# Mutating a minibinder against a RelE/StbE family toxin

The target is a type II toxin-antitoxin system mRNA interferase toxin of the RelE/StbE family, from unclassified Elusimicrobiota.

Target sequence: MRRIEKTSVFTKDLEHLSENIQKEAWEVVSILRDNIFDKQLEIKKLEGYKKIWRVTIKKDYRLIYTFDKECIYLLRIKHRKDIYRTQIS

Starting binder: MVEFKDGKQKVTISRDESGDYEIVLKSKGKLILIGMPNDAEMEERYKETLKVLRENGFSEKIINEFIEWYKSLQ

Predicted structure:
């Protein structure tokens, strides 16, 4: 089962969201730990070379992440209508 | 899904699960994700996306392709 790493940017993103969205985000992360390609999740690959992915949280939010064999790296969580930036290099 | 490429710069446009546009801008180790609502706010977000493209040094080829894509929705 992969470890979870998160950035200070992700932590700040998460803290500004409602308690309900925060709870749902952690439930989705738990599912990703069990099966990174869980078919019930709405997962989309955003960038193939750097393997940036996003998963839907309660319809209107997007959690941006990457992963390797050992870890899931949580990068951002934002409303689907937002403009947000992440460093991929 | 629509993709515009110029060297190492890329713009990808697709529909999300809600029917809105999901725009991914990639340039030089940066990735910018823009949600463009398929509603009354779409024009404002289009103008913001143009600004982001220009501010981040995307080529005129990509910018023109993005403009033409938006025109095709009319």
């Amino acid at each position: 089962m992969r470890r979870i790493e998160k950035t200070s940017v992700f932590t700040k993103d998460l803290e500004h969201l409602s308690e309900n969205i925060q709870k749902e985000a952690w439930e989705v992360v738990s599912i990703l730990r069990d099966n990174i390609f869980d078919k019930q999740l709405e997962i989309k690959k955003l960038e193939g070379y750097k393997k940036i992915w996003r998963v839907t949280i309660k319809k209107d939010y997007r959690l941006i992440y990457t992963f390797d064999k050992e870890c899931i790296y949580l990068l951002r969580i934002k409303h689907r209508k937002d403009i947000y930036r992440t460093q991929i290099s | 899904m629509v993709e515009f490429k110029d060297g190492k710069q890329k713009v990808t446009i697709s529909r999300d699960e809600s029917g809105d546009y999901e725009i991914v801008l990639k340039s030089k180790g940066k990735l910018i994700l823009i949600g463009m609502p398929n509603d009354a706010e779409m024009e404002e977000r289009y103008k913001e996306t143009l600004k982001v493209l220009r501010e981040n040094g995307f080529s005129e080829k990509i910018i023109n392709e993005f403009i033409e894509w938006y025109k095709s929705l009319q």

All structures and binding outcomes here are computed, and none has been measured.

## Step 1: I34W

Problem: What happens when tryptophan replaces the binder's Ile34, in strand 4?

Solution: Predicted binding is weaker, so the starting design stays. Ile34 rests against target Ile83, whereas the mutant has no reliable placement on the target. The large ring may not fit there.

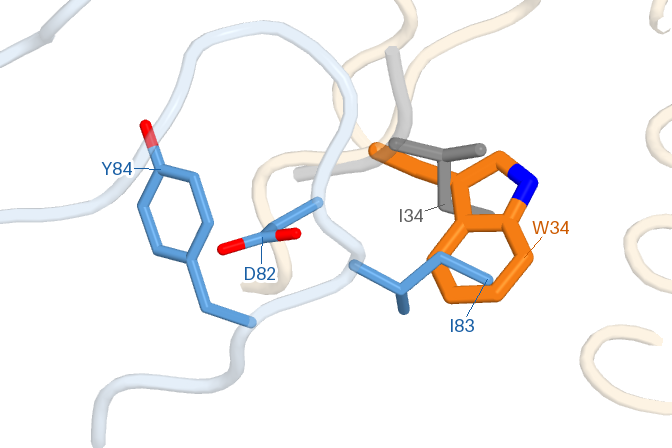
I34W overlaid on the earlier pose near target Ile83, with the old side chain gray, the new one orange and target residues blue. Only one of the repeated predictions is pictured each time, with dashes for its possible hydrogen bonds; the text follows the consensus of the predictions, so the two can differ.

## Step 2: V52I

Problem: How does an extra carbon at binder position 52, in helix 1, fare?

Solution: It comes out ahead in the prediction and is carried forward. Valine only grazes target Arg85, while isoleucine packs against target Ile83. The longer side chain probably buries more of this hydrophobic residue.

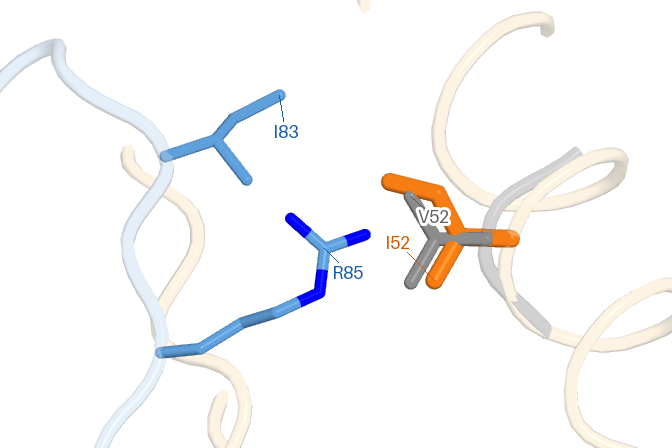
V52I with target Ile83 and Arg85.

## Step 3: R45L

Problem: Can leucine stand in for the binder's Arg45, in helix 1?

Solution: Predicted binding is far weaker, and Arg45 stays. Arginine hydrogen-bonds to the backbone of target Lys81 and lies against target Ile83. Leucine's side chain cannot donate that bond, which may be why the complex becomes uncertain.

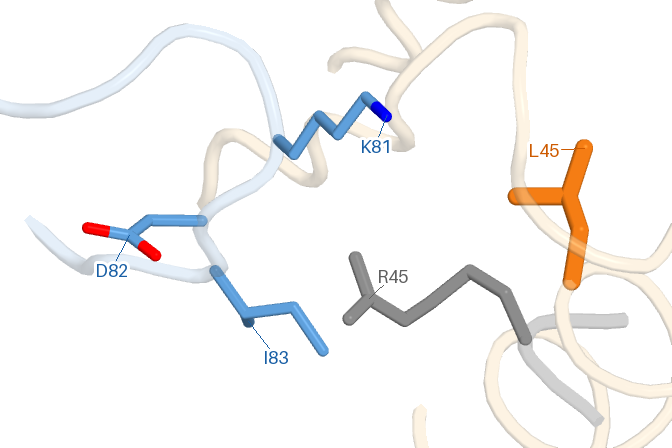
R45L overlaid on the earlier pose near target Lys81 and Ile83.

## Step 4: G35L

Problem: What does leucine do in place of the binder's Gly35, in strand 4?

Solution: The mutant comes out behind in the prediction and is dropped. Leucine trades glycine's backbone hydrogen bond with target Asp82 for packing on target Arg80. Binder Asp16 and Lys26 also lose their salt bridges to target Arg80 and Glu47, apparently outweighing the gain.

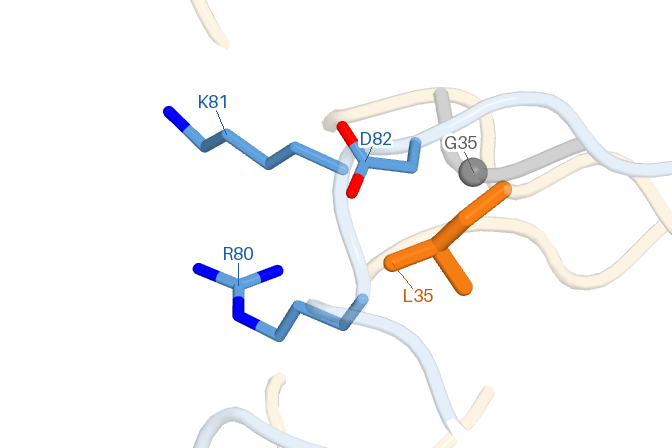
G35L with target Arg80 and Asp82.

## Step 5: I32V

Problem: What follows from trimming the binder's Ile32, in strand 4, to valine?

Solution: Predicted binding weakens, so Ile32 remains. Both residues touch target Arg85, but the binder shifts, gaining hydrophobic contacts and losing salt bridges to target Arg62 and Arg80. Isoleucine's extra carbon may help seat the strand.

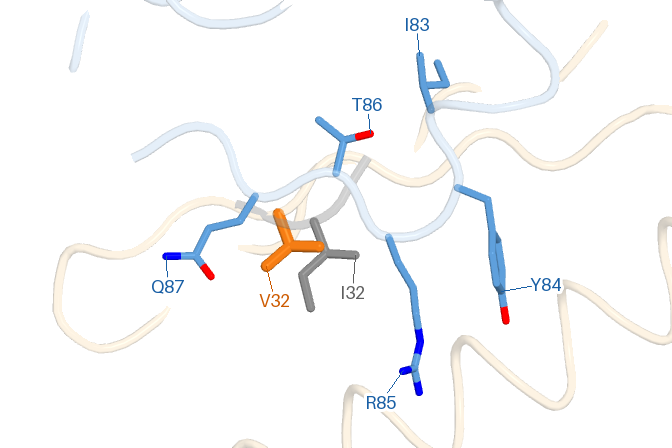
I32V with target Ile83 through Gln87.

## Step 6: G35D

Problem: How does aspartate compare with glycine at binder position 35?

Solution: Predicted binding is about the same, and Gly35 stays. Aspartate forms salt bridges with target Arg62 and Lys78. The backbone bond to target Asp82 disappears, as do the salt bridges from binder Lys10 to target Glu47 and binder Glu17 to target Arg62. Gains and losses seem to cancel.

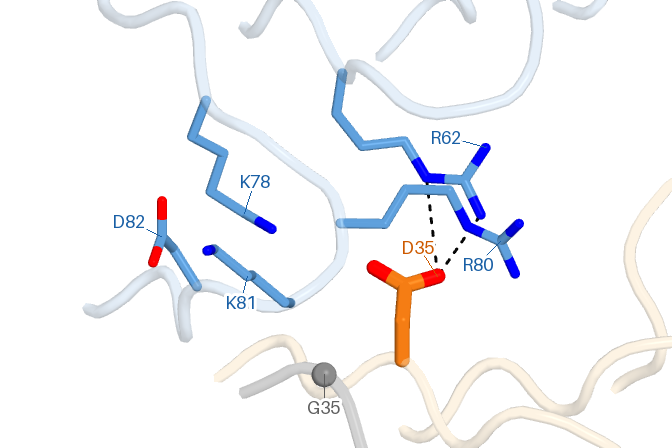
G35D with target Arg62, Lys78 and Asp82.

## Step 7: E17K/I32V/I34Q/D39E

Problem: What do these mutations in two binder loops and strand 4 do together?

Solution: They fall far behind in the prediction and are discarded. No dependable complex emerges. Reversing binder Glu17's charge plausibly turns attraction to target Arg54 and Arg62 into repulsion, but I32V is already unfavorable alone, and the blame cannot be divided.

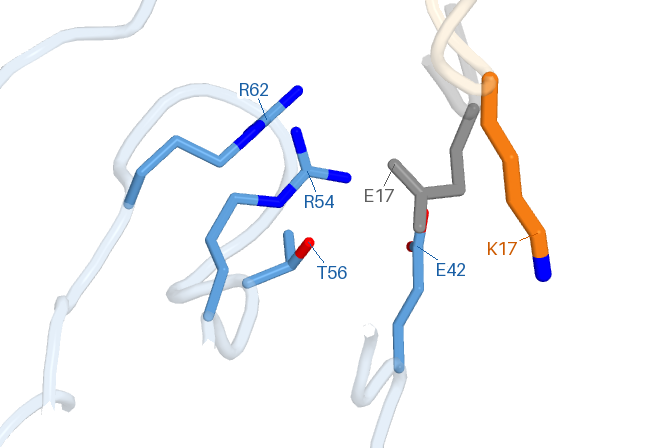
E17K with target Glu42, Arg54 and Arg62.

## Step 8: D20V/K26Y/G29A/G35Y

Problem: What is the effect of these mutations across binder strands 3 and 4 and the loop between them?

Solution: Predicted binding is far stronger, making this the best design so far. Binder Tyr35 hydrogen-bonds to target Arg62 and packs against target Arg62, Arg80 and Tyr84. Aromatic rings suit arginine's flat, charged end. Binder Tyr26 lies against target Tyr49 and Ile88, and binder Ala29 keeps a backbone bond to that Ile88. Salt bridges are lost, including those from binder positions 20 and 26. No single mutation can take the credit.

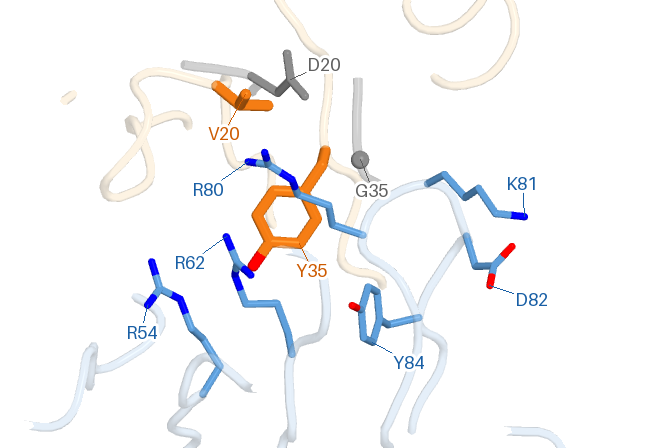
G35Y and D20V with target Arg62, Arg80 and Tyr84.

## Step 9: K30Y

Problem: Does it matter if the binder's Lys30, in strand 4, becomes tyrosine?

Solution: Predicted binding hardly changes, and the mutation is not kept. Tyrosine replaces a like-charge encounter with target Arg85 by packing. The loss of binder Leu33's backbone bond and binder Tyr35's packing with target Tyr84 may offset that.

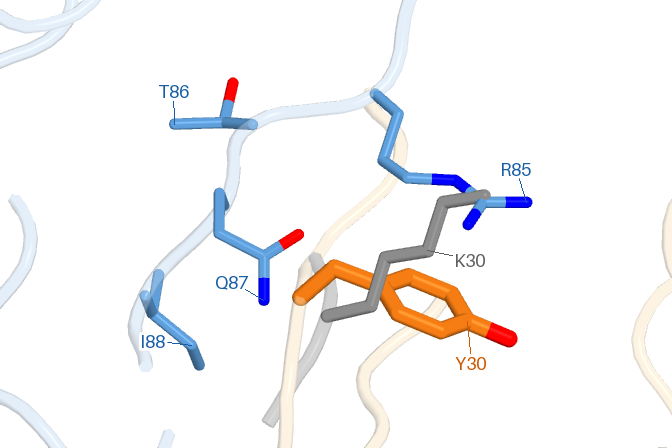
K30Y with target Arg85 through Ile88.

## Step 10: S18A/A29E/K30H/L33M

Problem: How does the binder respond to these loop and strand 4 mutations?

Solution: It comes out behind in the prediction, so none is retained. Binder Glu29, His30 and Met33 add contacts, with methionine reaching target Leu46, but binder Ala18 lacks serine's hydrogen bond to target Arg80. That loss may contribute, though it is not tested alone.

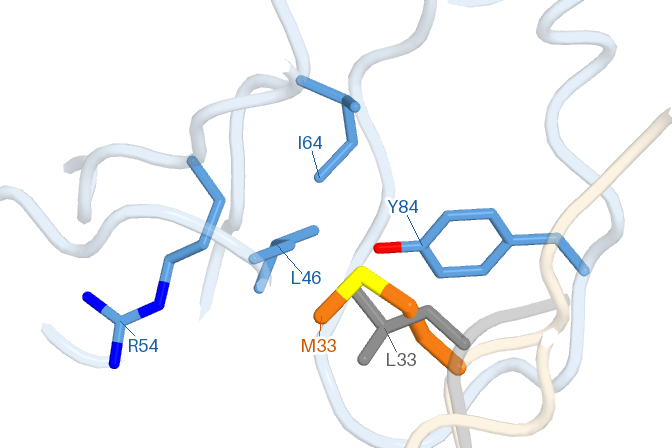
L33M with target Leu46, Ile64 and Tyr84.

## Step 11: K10F/E17D/Y26E/R45A

Problem: What results from mutating binder strands 2 and 3, a loop and helix 1 at once?

Solution: Predicted binding is much weaker, and the set is dropped. The binder's placement is uncertain. Plausible causes include removing binder Tyr26's ring from target Tyr49 and Ile88, and binder Arg45's hydrogen bond from target Lys81.

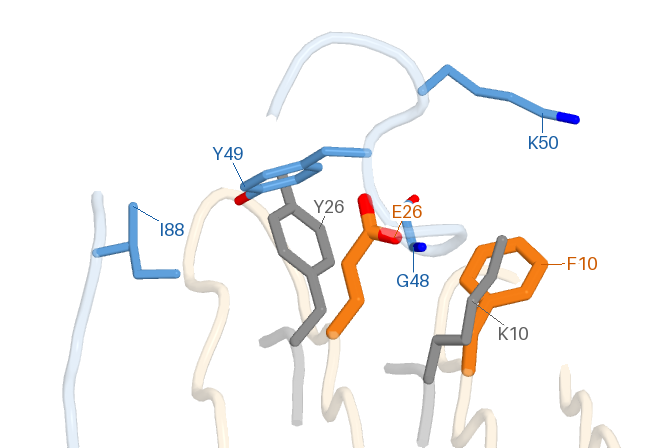
Y26E and K10F with target Gly48, Tyr49 and Ile88.

## Step 12: E17R/Y26E/I34Y/Y35S

Problem: What if these loop and strand mutations are combined in the binder?

Solution: The combination comes out far behind in the prediction and is set aside. No trustworthy complex forms. Both binder tyrosines from step 8 are gone, binder position 17 now shares the charge of target Arg54, and binder position 34 is bulkier. Any of these could matter.

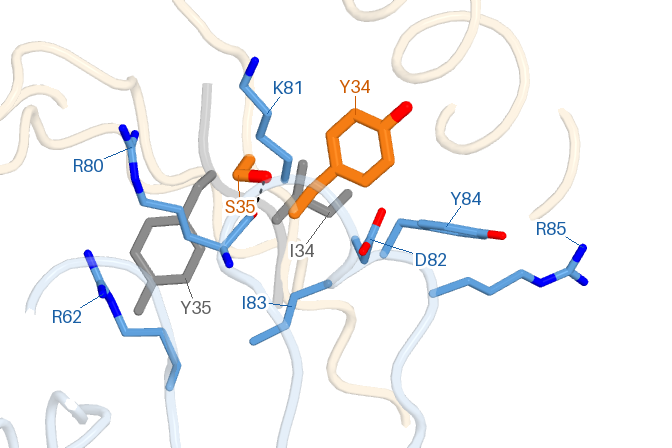
Y35S and I34Y with target Arg62, Arg80, Ile83 and Tyr84.

## Step 13: E22Q

Problem: What happens when the binder's Glu22, in strand 3, becomes its neutral amide?

Solution: Predicted binding is far weaker, so Glu22 stays. Salt bridges to target Lys44 and Arg54 give way to a hydrogen bond with Arg54, and binder Asp16 and Tyr35 lose polar contacts too. With shape nearly unchanged, charge is the likely cause.

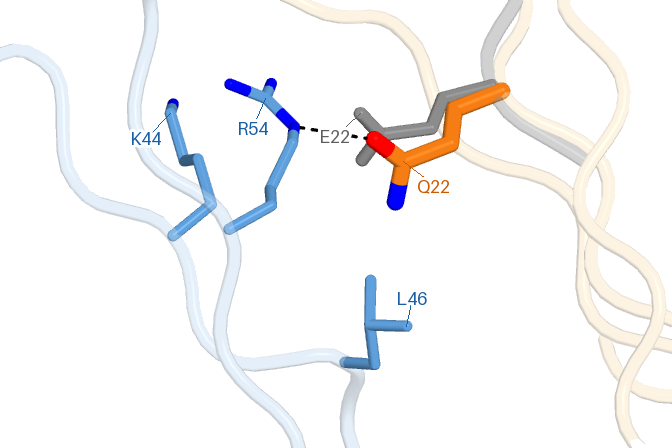
E22Q with target Lys44 and Arg54.

## Step 14: K10R

Problem: How does arginine compare with lysine at binder position 10, in strand 2?

Solution: Predicted binding is stronger, and this becomes the best design so far. Lysine rests against target Gly48 and Tyr49, whereas arginine restores the salt bridge to target Glu47 lost in step 8. Binder Tyr26 also packs on that glutamate. Arginine's longer reach probably helps.

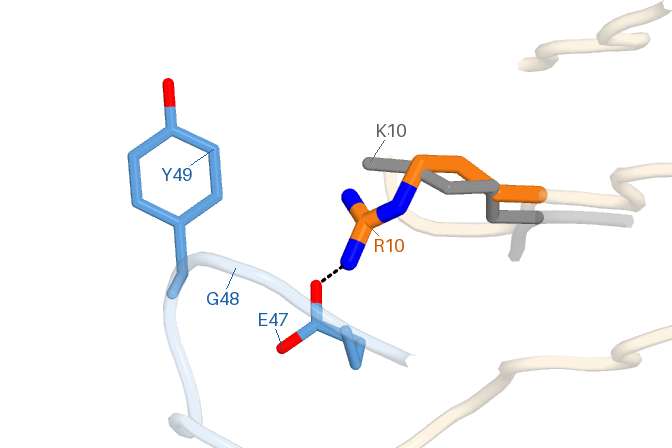
K10R with target Glu47, Gly48 and Tyr49.

## Step 15: E22L

Problem: What does a hydrophobic residue do at binder position 22?

Solution: Leucine comes out far behind in the prediction and is not adopted. The complex is poorly defined, presumably because nothing at this position balances the charges of target Lys44 and Arg54.

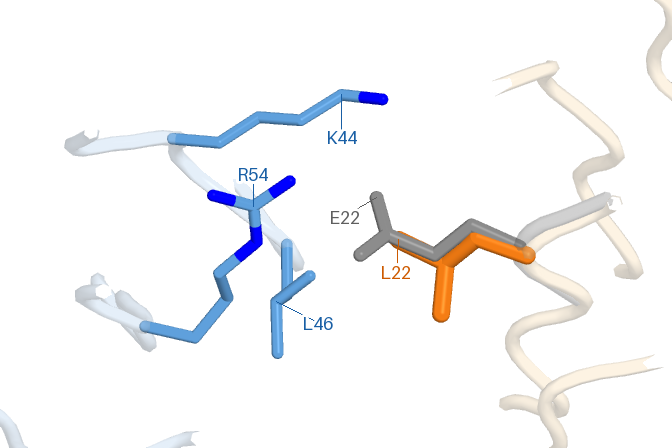
E22L overlaid on the earlier pose near target Lys44 and Arg54.

## Step 16: E22T

Problem: And a small polar residue at binder position 22?

Solution: Threonine also makes predicted binding far weaker, so glutamate remains. The binder finds no convincing placement. A short, neutral side chain seemingly cannot replace the salt bridges to target Lys44 and Arg54.

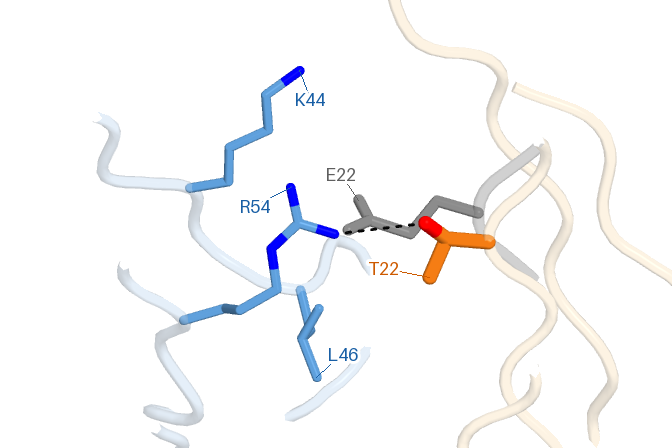
E22T with target Lys44 and Arg54.

## Step 17: R15G

Problem: What comes of removing the side chain of the binder's Arg15, in strand 2?

Solution: Predicted binding is weaker, and Arg15 is kept. The backbone hydrogen bond to target Lys44 survives, so contacts do not explain the result. Glycine may loosen the strand.

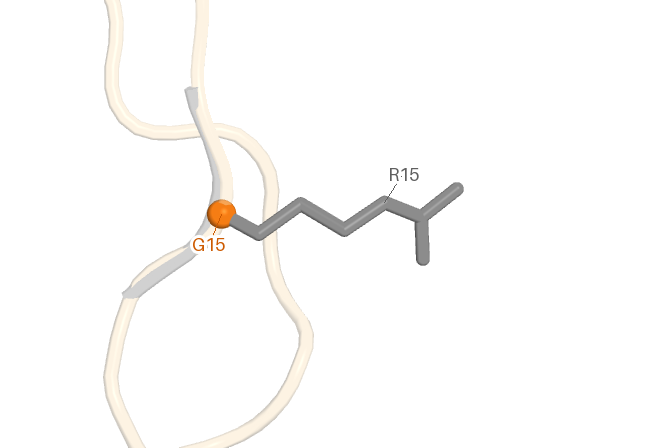
R15G, with no target residue close enough to draw.

## Step 18: Y35D

Problem: How does aspartate compare with tyrosine at binder position 35?

Solution: It falls far behind in the prediction, so Tyr35 stays. Aspartate forms salt bridges with target Arg62 and Arg80 but gives up packing on target Arg62 and Tyr84. Binder Arg10 also loses its salt bridge. Tyrosine's broad contact appears more valuable here than charge pairing.

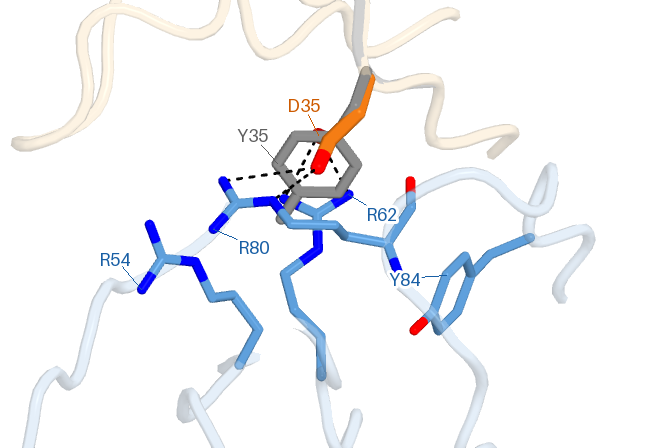
Y35D with target Arg62, Arg80 and Tyr84.

## Step 19: V20D/K30R/Y35F/R45A

Problem: What do these mutations in binder strands 3 and 4 and helix 1 add up to?

Solution: Predicted binding is far weaker, and none is carried forward. Binder Asp20 regains its salt bridge to target Arg80. However, binder Phe35 lacks the hydroxyl that bonds to target Arg62, and binder Ala45 no longer reaches target Lys81. Binder Ile52 also leaves target Ile83. These effects cannot be separated.

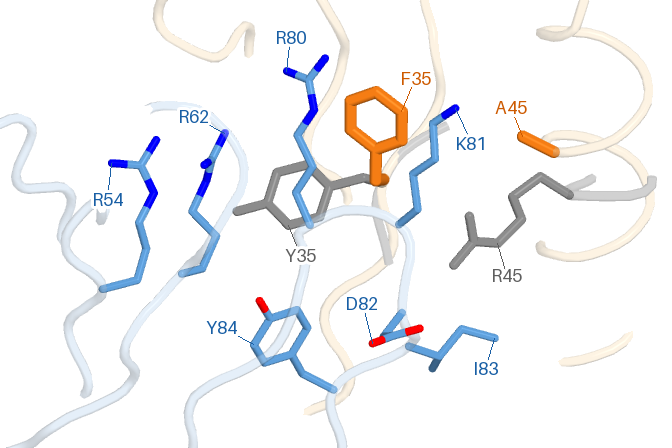
Y35F and R45A with target Arg62, Arg80, Lys81 and Ile83.

## The resulting design

The overall best comes from step 14 and carries K10R/D20V/K26Y/G29A/G35Y/V52I. Its modelled interface is confident, and its predicted binding is far stronger than the starting binder's.

Final binder: MVEFKDGKQRVTISRDESGVYEIVLYSKAKLILIYMPNDAEMEERYKETLKILRENGFSEKIINEFIEWYKSLQ

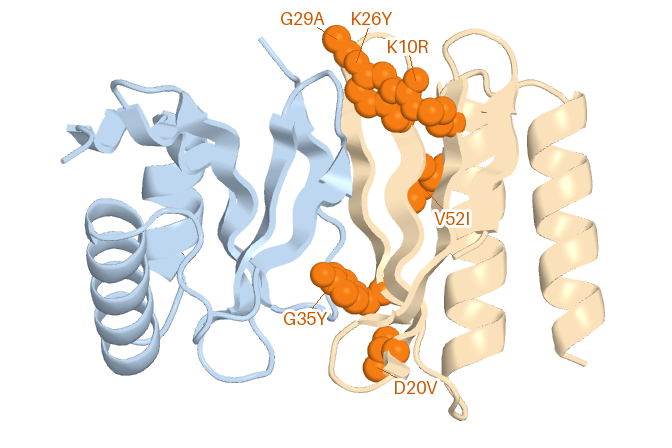
The final complex, with the target pale blue, the binder pale orange and side chains that differ from the start as orange spheres.

## What this target wants

The predictions favor a binder whose strand 4 pairs with the target's backbone at Tyr84 and Thr86, flanked by matching charges. Binder Glu22 meets target Lys44 and Arg54, with binder Asp16 and Glu17 serving the same basic patch. Binder Arg10 pairs with target Glu47.

At binder position 35, the predictions favor tyrosine, which both packs and hydrogen-bonds among target Arg62, Arg80 and Tyr84. Binder Tyr26 covers target Ile88, though its benefit is never isolated. Isoleucine suits binder positions 34 and 52, against target Ile83, and 32, against target Arg85. Binder Arg45 supplies a hydrogen bond to the backbone of target Lys81.

In the binder, the predictions argue against neutral residues at 22, tryptophan at 34, valine at 32, glycine at 15, leucine at 45, and leucine or aspartate at 35. A new salt bridge is favored only when it outweighs the contacts it displaces.